The target is a bacterial Trm112 family protein: MIDKELLAILACPDTRQPLALAGSDVIERINAAISAGTQKNVGGALVDTALEAGLVREDGARVYPIRDGIPVLLSEEGLPVSS

The starting binder is an antibody Fv: VH: QVQLQQSGAELVKPGASVKLSCKASGYTETSNRMYWVKQRPGQGLEWIGEINLILGETNFNEKFKSKATLTVDKSSSTAYMQLSSLTSEDSAVYYCTRWFGFDYWGQGTLVTVSA VL: DIQMTQSPASLSVSVGETVTITCRASENLDDALAWYQQKQGKSPQLLVYATHNLGDGVPSRFSGSGSGTQYSLKINSLQSEDFGSYYCQHTYKNPITFGGGTKLEIK

Backbone model:
């Protein structure tokens, strides 16, 4: 998976806040919204592909997908987290 | 569950230094940083700075850059803050916190600077 | 530095009433705003993160809203345990700053 030293340097492309591996509860919350057809990314596109893994921003406001083991650290691909 | 246990209250004289500790227990996979916050009696909250618990890198509010030194002992999961050249303005409660959409605050350490 | 202007500074209300506390930032926060409750002698506790999301165990009578530079915390049907101080906080960029606080007193 992503090693600890790499995780320690990963940062949000917008705010430069630290990122960490999202726990299963965060991933499940995002995937529930994707399944319900309500999850948009920051770019405004509807997200229709469930996440296997992601990086959550320290303030809890954004998740960036990990696809095929690669972090997708693009501003427009960030997923707002809602309760 | 993450818990942050801070060291006990300090009564110190002006001009001295004090070293506060914050021990983390319960692993969190969501954040590698520890933050420190100051609260003077009857006043609001001020961010002092942060330390990366893996890399040891620090970042400070410019206001506290010459006042505070942050370190970490990775083997004990303990972060430290040293406050130097103490004055009465440094009398406050100091919190350590790790925040990632969740509330992980230490119980606070009261520092009283008195002649 | 991002200035955080929180209002009101204090508020005296009865149990059962609805309260709104506001926080204005000097720059766009892009929803990177949290709300904390602090009871006297205790550490702050997270209420709302990322503008809208309730922290774990926070009653549904609390809600957050806003965008850009203006944000609010709403408490519906106040309970006696809700008295204390409330703070907004941004996490948008360094230095992280807090609002000046709102002291909520229950009549």
């Amino acid at each position: 998976m992503i090693d600890k030293e790499l995780l320690a340097i990963l940062a949000c492309p917008d705010t430069r806040q630290p990122l960490a591996l999202a726990g299963s509860d965060v991933i499940e919350r995002i995937n529930a919204a994707i399944s319900a057809g309500t999850q948009k990314n920051v770019g405004g596109a509807l997200v229709d592909t469930a996440l296997e893994a992601g990086l959550v921003r320290e303030d809890g406001a954004r998740v960036y997908p990990i696809r095929d083991g690669i972090p997708v650290l693009l501003s427009e691909e960030g997923l707002p987290v809602s309760s | 569950q993450v818990q942050l246990q801070q060291s006990g209250a300090e009564l110190v004289k002006p001009g001295a230094s004090v070293k506060l500790s914050c021990k983390a227990s319960g692993y969190t996979e969501t954040s590698n940083r520890m933050y420190w916050v100051k609260q003077r009696p009857g006043q609001g909250l001020e961010w002092i700075g942060e330390i990366n618990l893996i890399l040891g890198e620090t970042n400070f509010n410019e206001k506290f850059k010459s006042k505070a030194t942050l370190t970490v002992d990775k083997s004990s999961s303990t972060a430290y803050m040293q406050l130097s050249s103490l004055t009465s303005e440094d009398s406050a409660v100091y919190y350590c916190t790790r925040w990632f959409g969740f509330d992980y605050w230490g119980q606070g350490t009261l520092v009283t600077v008195s002649a | 530095d991002i200035q955080m202007t929180q209002s009101p500074a204090s508020l005296s209300v009865s149990v059962g009433e609805t309260v709104t506390i506001t926080c204005r930032a000097s720059e766009n926060l892009d929803d990177a705003l949290a709300w904390y409750q602090q009871k006297q002698g205790k550490s702050p506790q997270l209420l709302v993160y990322a503008t809208h999301n309730l922290g774990d165990g926070v009653p549904s009578r609390f809600s957050g809203s806003g965008s850009g530079t203006q944000y609010s915390l709403k408490i519906n049907s106040l309970q006696s345990e809700d008295f204390g101080s409330y703070y907004c906080q941004h996490t948008y960029k360094n230095p992280i700053t807090f609002g000046g606080g709102t002291k909520l007193e229950i009549k």

Binder residues are marked HC (heavy chain) or LC (light chain), and unmarked residues belong to the target. Numbering is sequential along each chain rather than by an antibody scheme. All structures and outcomes here are computed predictions, with nothing measured in an assay.

The site includes a target loop running through Glu58, Asp59, Gly60 and Ala61, flanked by Val56, Arg57 and Arg62 on strands. Helices contribute Lys4, Ala8, Ile9 and Arg29, while other loops supply Thr15, Gln17, Pro18 and the tail from Val81 to Ser83. Each mutant is made from and compared with the reference, meaning the best design so far.

Q: Is HC R33I with LC A32Q an improvement or a regression in predicted binding?

A: A regression. HC Arg33 rests against Pro18, and LC Ala32 grazes Gln17, Arg57 and Asp59. The mutant has no reliable placement on the target. Isoleucine may lack arginine's reach, or glutamine may crowd a space that suits alanine, but the two effects cannot be separated.

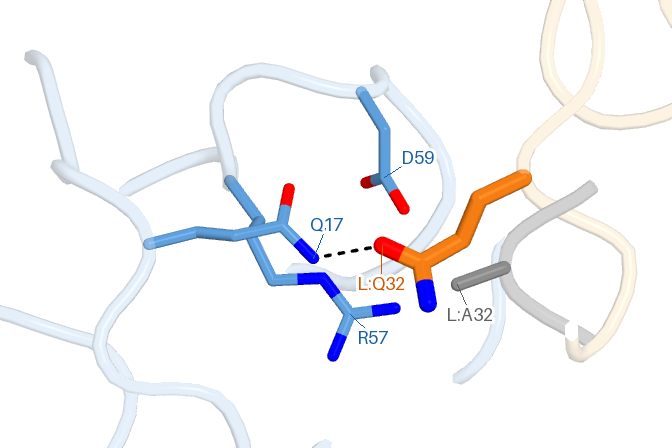
LC A32Q is shown with the old side chain gray, the new one orange, and target Gln17, Arg57 and Asp59 blue. Dashes in these pictures mark polar contacts in a single prediction; the discussion ignores those that don't recur across predictions.

Q: If a mutant with HC L55P and HC F100P were built, would it beat the reference?

A: Probably not; it is predicted to fall short. HC Leu55 lies against Ala8, while HC Phe100 covers Val56, Glu58 and Gly60 and shares a backbone hydrogen bond with Glu58. The new pose is uncertain. Proline restricts the backbone and lacks an amide hydrogen, so either mutation could distort its loop.

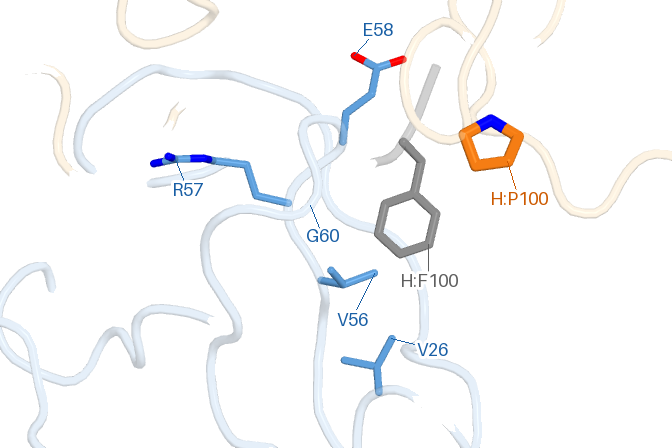
HC F100P is shown with target Val26, Val56, Arg57, Glu58 and Gly60.

Q: Will the target be bound less tightly after LC A50Q and LC Y92K?

A: Yes, less tightly, by prediction. In the reference, LC Ala50 sits against Ala61 and LC Tyr92 against Thr15. With no dependable pose for the mutant, crowding by glutamine and loss of the aromatic ring are only possible explanations.

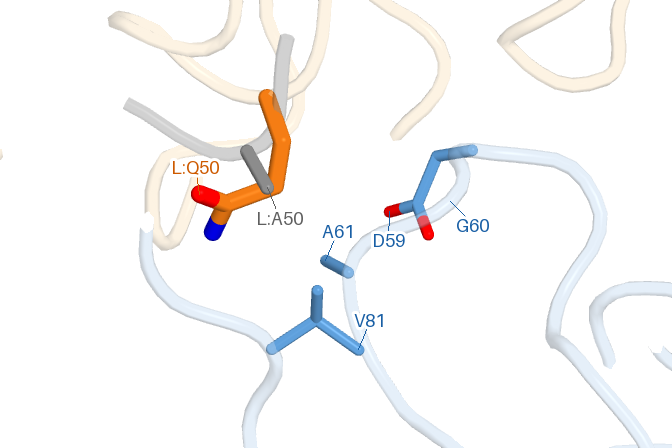
LC A50Q is shown with target Asp59, Gly60, Ala61 and Val81.

Q: Would HC I54L make the binder better?

A: Probably not; predicted binding looks unchanged. In CDR-H2, isoleucine touches Lys4 and Ala8, whereas leucine leans on Glu5, apparently an even trade along the helix. Elsewhere, LC Tyr49 loses its hydrogen bond to Arg29. The starting design remains the reference.

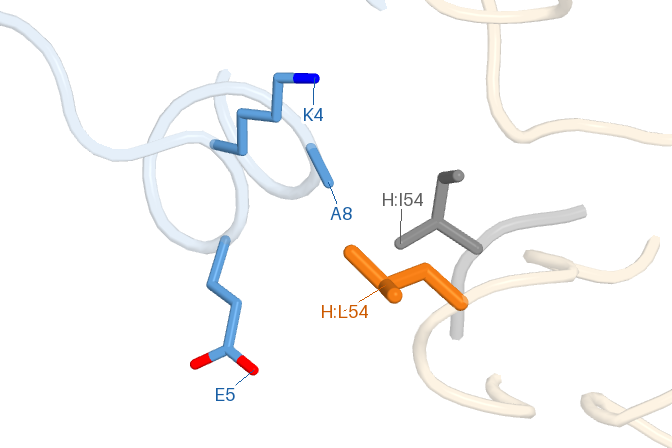
HC I54L is shown with target Lys4, Glu5 and Ala8.

Q: Is LC Y49M good or bad news for binding?

A: Bad news: predicted binding suffers. This framework tyrosine hydrogen-bonds to Arg29 and lies over Gly60. Methionine has neither a hydroxyl nor a flat ring to lay against glycine, which may explain the loss, although the mutant's pose is unresolved.

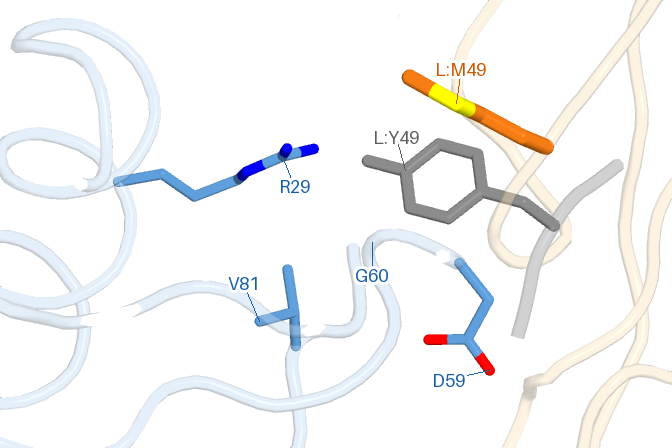
LC Y49M is shown with target Arg29, Asp59, Gly60 and Val81.

Q: In terms of binding, is LC T91Y a step forward or back?

A: A predicted step back. LC Thr91, in CDR-L3, hydrogen-bonds to Gln17 through its backbone and both touches and hydrogen-bonds to Asp59. The mutant cannot be placed with confidence. Tyrosine keeps a hydroxyl but carries it on a large ring, probably too large for this spot.

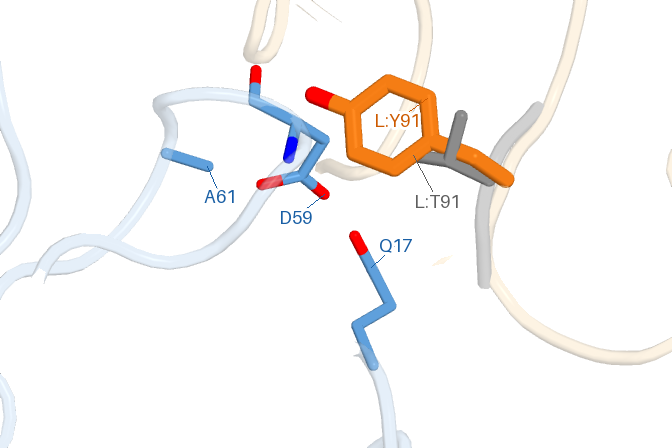
LC T91Y is laid onto the earlier design's pose, with target Gln17, Asp59 and Ala61.

Q: Would a mutant carrying LC T51I and LC T91S outdo the reference?

A: Most likely, yes; it is predicted to bind better. LC Ser91 keeps the backbone bond to Gln17 but gives up threonine's contacts with Asp59, while LC position 51 has no lasting target contact before or after. In CDR-L1, LC Asp30 gains a backbone hydrogen bond and a salt bridge to Arg57, and LC Asp31 gains a salt bridge to Arg62. The smaller serine may let these charges approach, though neither mutation is tested alone. Both enter the reference.

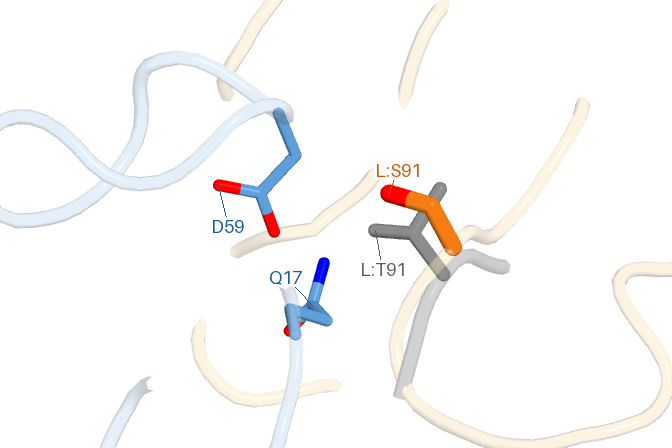
LC T91S is shown with target Gln17 and Asp59.

Q: Does the hold on the target loosen or tighten after HC F100V?

A: Neither; the modelled hold is about equally tight. HC Phe100, in CDR-H3, now spreads over Ala20, Val56, Arg57 and Glu58. Valine instead touches Glu58 and Asp59 and pairs its backbone with that of Glu58. The ring seems dispensable, but the mutation is not kept.

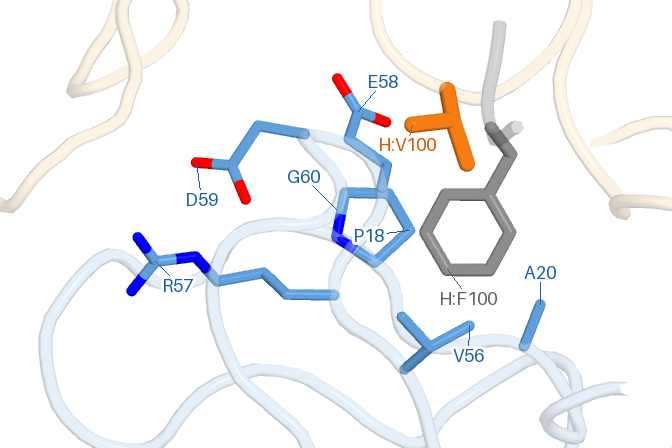
HC F100V is shown with target Pro18, Ala20 and Val56 through Gly60.

Q: Would HC Y35R with HC L55S improve the binder?

A: Probably not; the prediction looks worse. HC Arg35 replaces tyrosine's hydrogen bond to Glu58 with a salt bridge, but HC Ser31 loses its own bond to that glutamate. HC Ser55 gives up leucine's hydrophobic contact with Ala8 and Ile9. The new charge pair apparently fails to repay these losses.

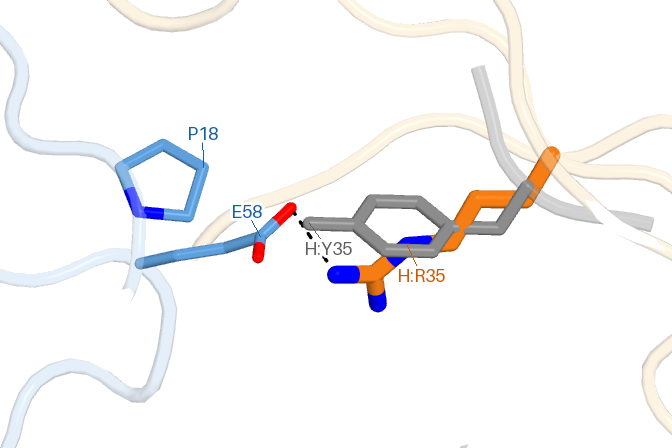
HC Y35R is shown with target Pro18 and Glu58.

Q: What kind of news is HC F100R for binding?

A: Neutral news, by prediction. Of phenylalanine's contacts with Ala20, Val56, Arg57 and Glu58, arginine retains only the packing against Glu58. No salt bridge forms despite the opposite charges, and the reference keeps its phenylalanine.

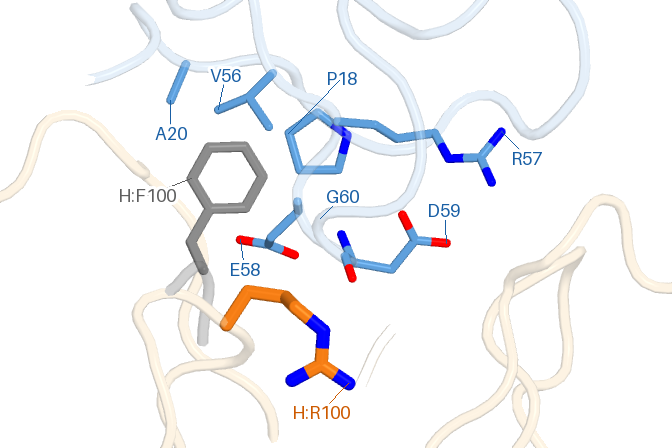
HC F100R is shown with target Pro18, Ala20 and Val56 through Gly60.

Q: Do LC D30P and LC N53P amount to an improvement or a regression?

A: A predicted regression. LC Asp30, though close to the like charge of Asp14, forms salt bridges with Arg57 and Arg62 and a backbone bond to Arg57. LC Asn53, in CDR-L2, hydrogen-bonds to Arg29. Neither proline keeps a steady contact, and HC Phe100 slips off Glu58. LC Asp31 picks up a salt bridge to Arg57, seemingly too little to compensate.

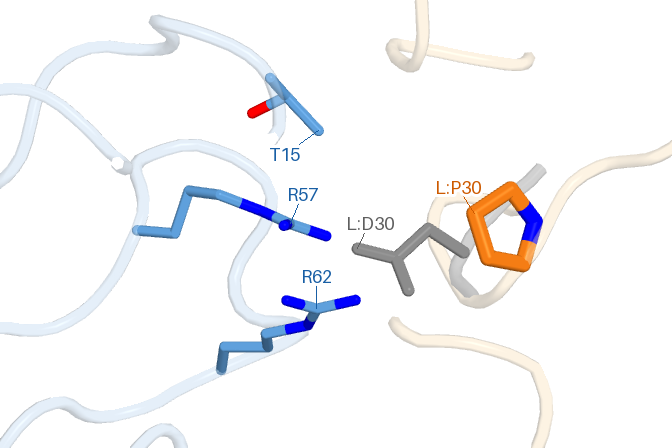
LC D30P is shown with target Thr15, Arg57 and Arg62.

Q: Assuming it were built, would the LC D30E and LC A50K mutant beat the reference?

A: Probably not; it is predicted to fall far short, and no trustworthy pose emerges. Glutamate preserves the charge that pairs with Arg57 and Arg62 but lengthens its reach. Lysine puts a long, charged chain where alanine fits against Ala61. Crowding at LC position 50 would also fit the earlier glutamine mutant, though both cases involve a second mutation.

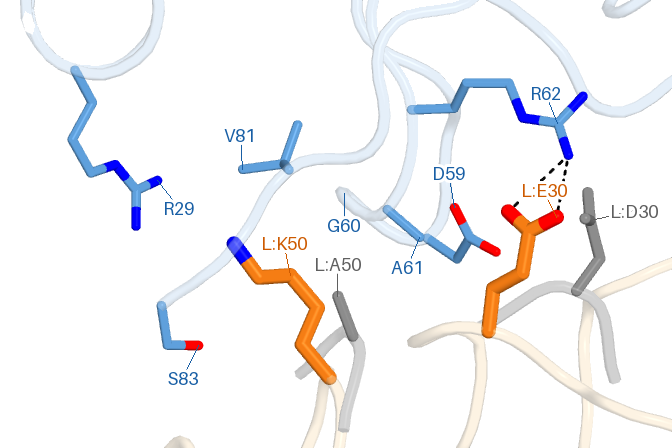
LC A50K and LC D30E are shown with target Arg29, Asp59 through Arg62, Val81 and Ser83.

Q: Will the target be held less tightly after LC Y49D?

A: Yes, the computed hold is weaker. Aspartate loses tyrosine's contacts with Arg29 and Gly60 and lies against Asp59, where like charges may repel. HC Ser31 also releases Glu58, and HC Ile54 leaves Lys4. Since neutral methionine fares worse than tyrosine too, the missing ring is a plausible common cause.

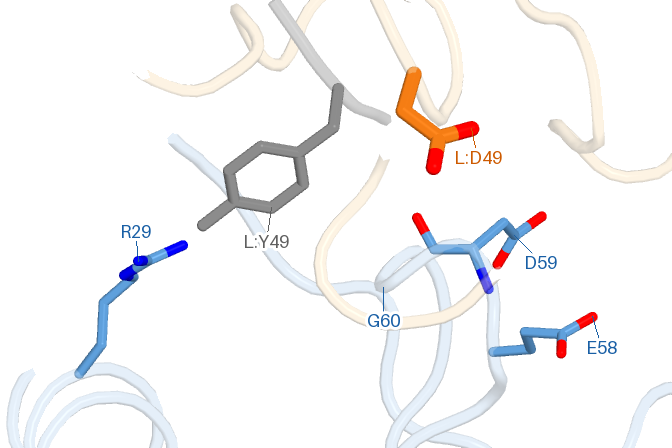
LC Y49D is shown with target Arg29, Glu58, Asp59 and Gly60.

Q: Would HC S31Y and HC N52W make a better binder?

A: Probably not; the prediction looks far worse. HC Ser31 hydrogen-bonds to Glu58, and HC Asn52 to the backbone of Ala8. Large rings probably cannot reproduce these close polar contacts, but the mutant's placement is too uncertain to show which mutation matters.

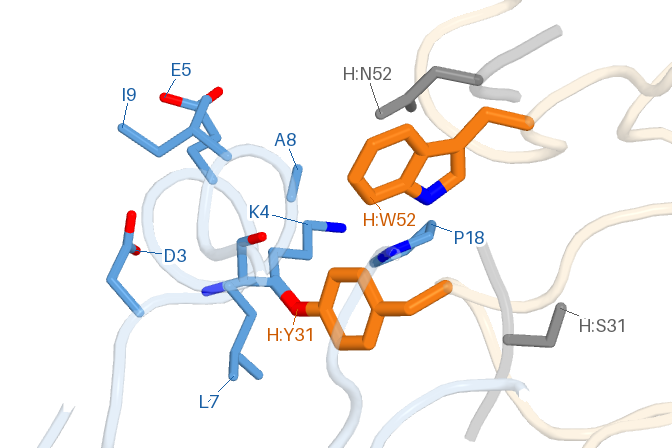
HC S31Y and HC N52W are shown with target Asp3 through Glu5, Leu7 through Ile9, and Pro18.

Q: Are HC W99R and LC I96W good or bad news for binding?

A: Good news: predicted binding rises. HC Trp99 only brushes Glu58, whereas arginine settles against it and brings a complementary charge. LC Ile96 has no steady contact, whereas the larger tryptophan just reaches Gln17. Either CDR3 mutation could be responsible, and both join the reference.

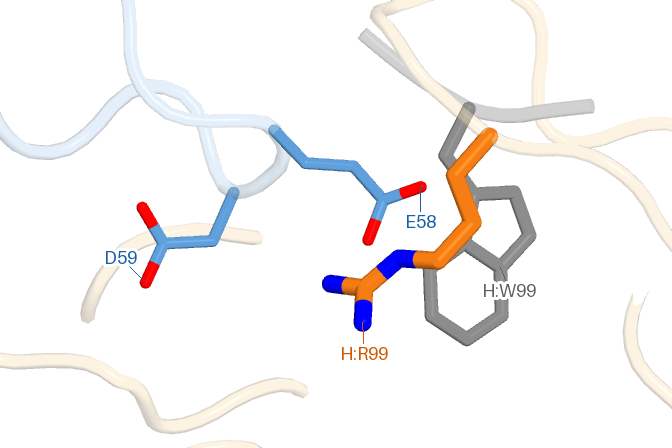
HC W99R is shown with target Glu58 and Asp59.

Q: For binding, is HC N52R with LC Y92H a gain or a loss?

A: A large predicted loss. The reference uses HC Asn52 to bond with the Ala8 backbone and LC Tyr92 to cover Thr15, and the mutant finds no convincing pose. Arginine, like tryptophan before it, may be too bulky beside the helix, or histidine may cover Thr15 less well.

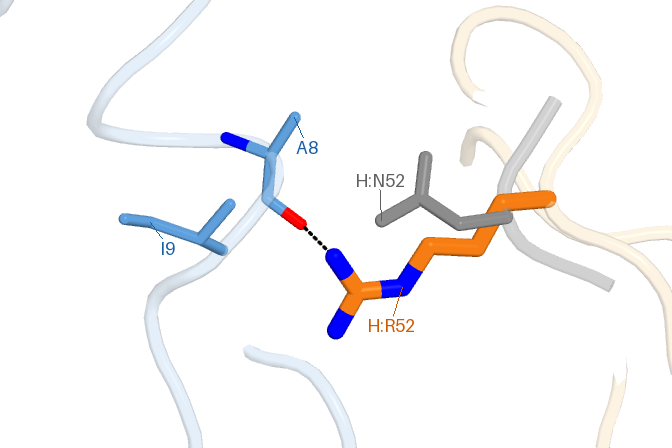
HC N52R is shown with target Ala8 and Ile9.

Q: If built, would a mutant with LC L29V and LC K93R surpass the reference?

A: Most likely, yes; it is expected to bind better. Neither position steadily touches the target, before or after. Elsewhere, LC Asp31 gains a salt bridge to Arg57, and LC Asn53 hydrogen-bonds to the backbones of Val81 and Ser83. Meanwhile HC Leu55 leaves Ile9, HC Phe100 leaves Glu58, and LC Asp30 loses its backbone bond to Arg57. The effect looks indirect, perhaps through loop shape, and both mutations are kept.

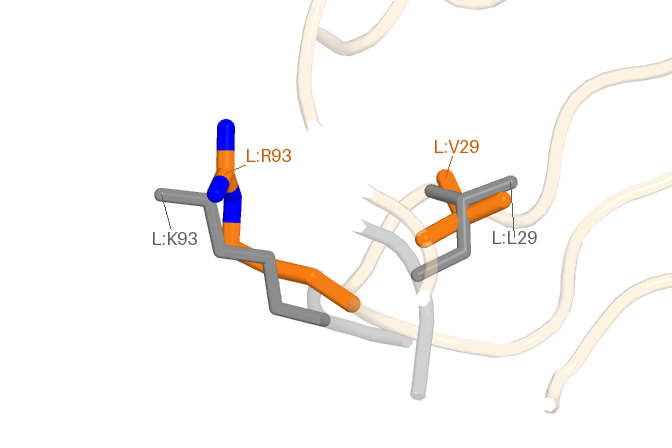
LC L29V and LC K93R are shown, with no target residue near enough to draw.

Q: Will the target be bound less tightly after LC N94T?

A: No, more tightly, by prediction. Neither asparagine nor threonine makes a lasting target contact from this CDR-L3 position, so the contacts do not explain the gain. The mutation is carried forward.

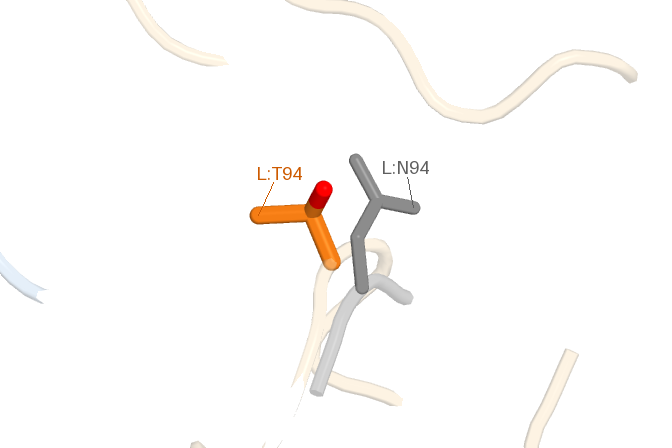
LC N94T is shown, with no target residue near enough to draw.

The best design combines HC W99R with LC L29V, T51I, T91S, K93R, N94T and I96W. Its interface is confidently modelled, and it is predicted to bind far better than the start: VH: QVQLQQSGAELVKPGASVKLSCKASGYTETSNRMYWVKQRPGQGLEWIGEINLILGETNFNEKFKSKATLTVDKSSSTAYMQLSSLTSEDSAVYYCTRRFGFDYWGQGTLVTVSA VL: DIQMTQSPASLSVSVGETVTITCRASENVDDALAWYQQKQGKSPQLLVYAIHNLGDGVPSRFSGSGSGTQYSLKINSLQSEDFGSYYCQHSYRTPWTFGGGTKLEIK

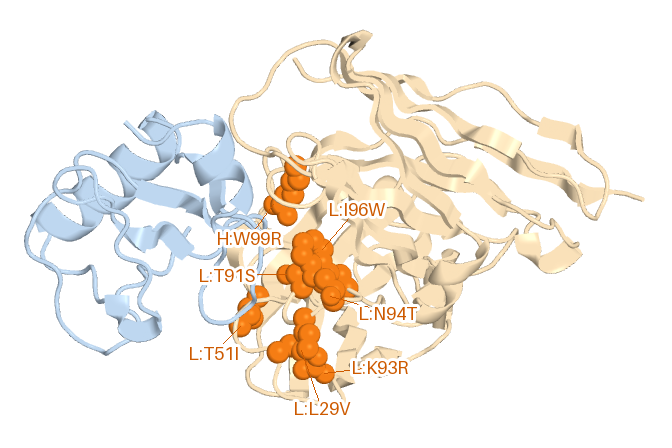
The whole final complex shows the target in pale blue and the binder in pale orange, with side chains that differ from the start as orange spheres.

Against this target, the predictions favor a binder that surrounds Glu58 with hydrogen bonds, here from HC Ser31, HC Tyr35 and the backbone of HC Gly101. They favor aspartates at LC 30 and 31 facing Arg57 and Arg62, and a small hydroxyl side chain at LC 91, which in the final model bonds to both Gln17 and Asp59. Arginine at HC 99 and tryptophan at LC 96 are favored as a pair, with the tryptophan ending up against Gln17.

Around that center, the favored design keeps LC Tyr49 over Gly60, the small LC Ala50 against Ala61 and LC Tyr92 on Thr15, while the polar LC Asn53 holds the tail. The hydrophobic HC Ile54 and HC Leu55 cover the helix at Ala8, whose backbone bonds to HC Asn52 and HC Arg33. HC 100 tolerates valine or arginine, and light-chain loop positions outside the contact surface are worth exploring.

The predictions argue against replacing LC Tyr49 or putting a large ring at LC 91. Less certainly, because these mutations come in pairs, they also disfavor prolines in the contacting loops and bulky replacements for HC Ser31, HC Asn52 or LC Ala50.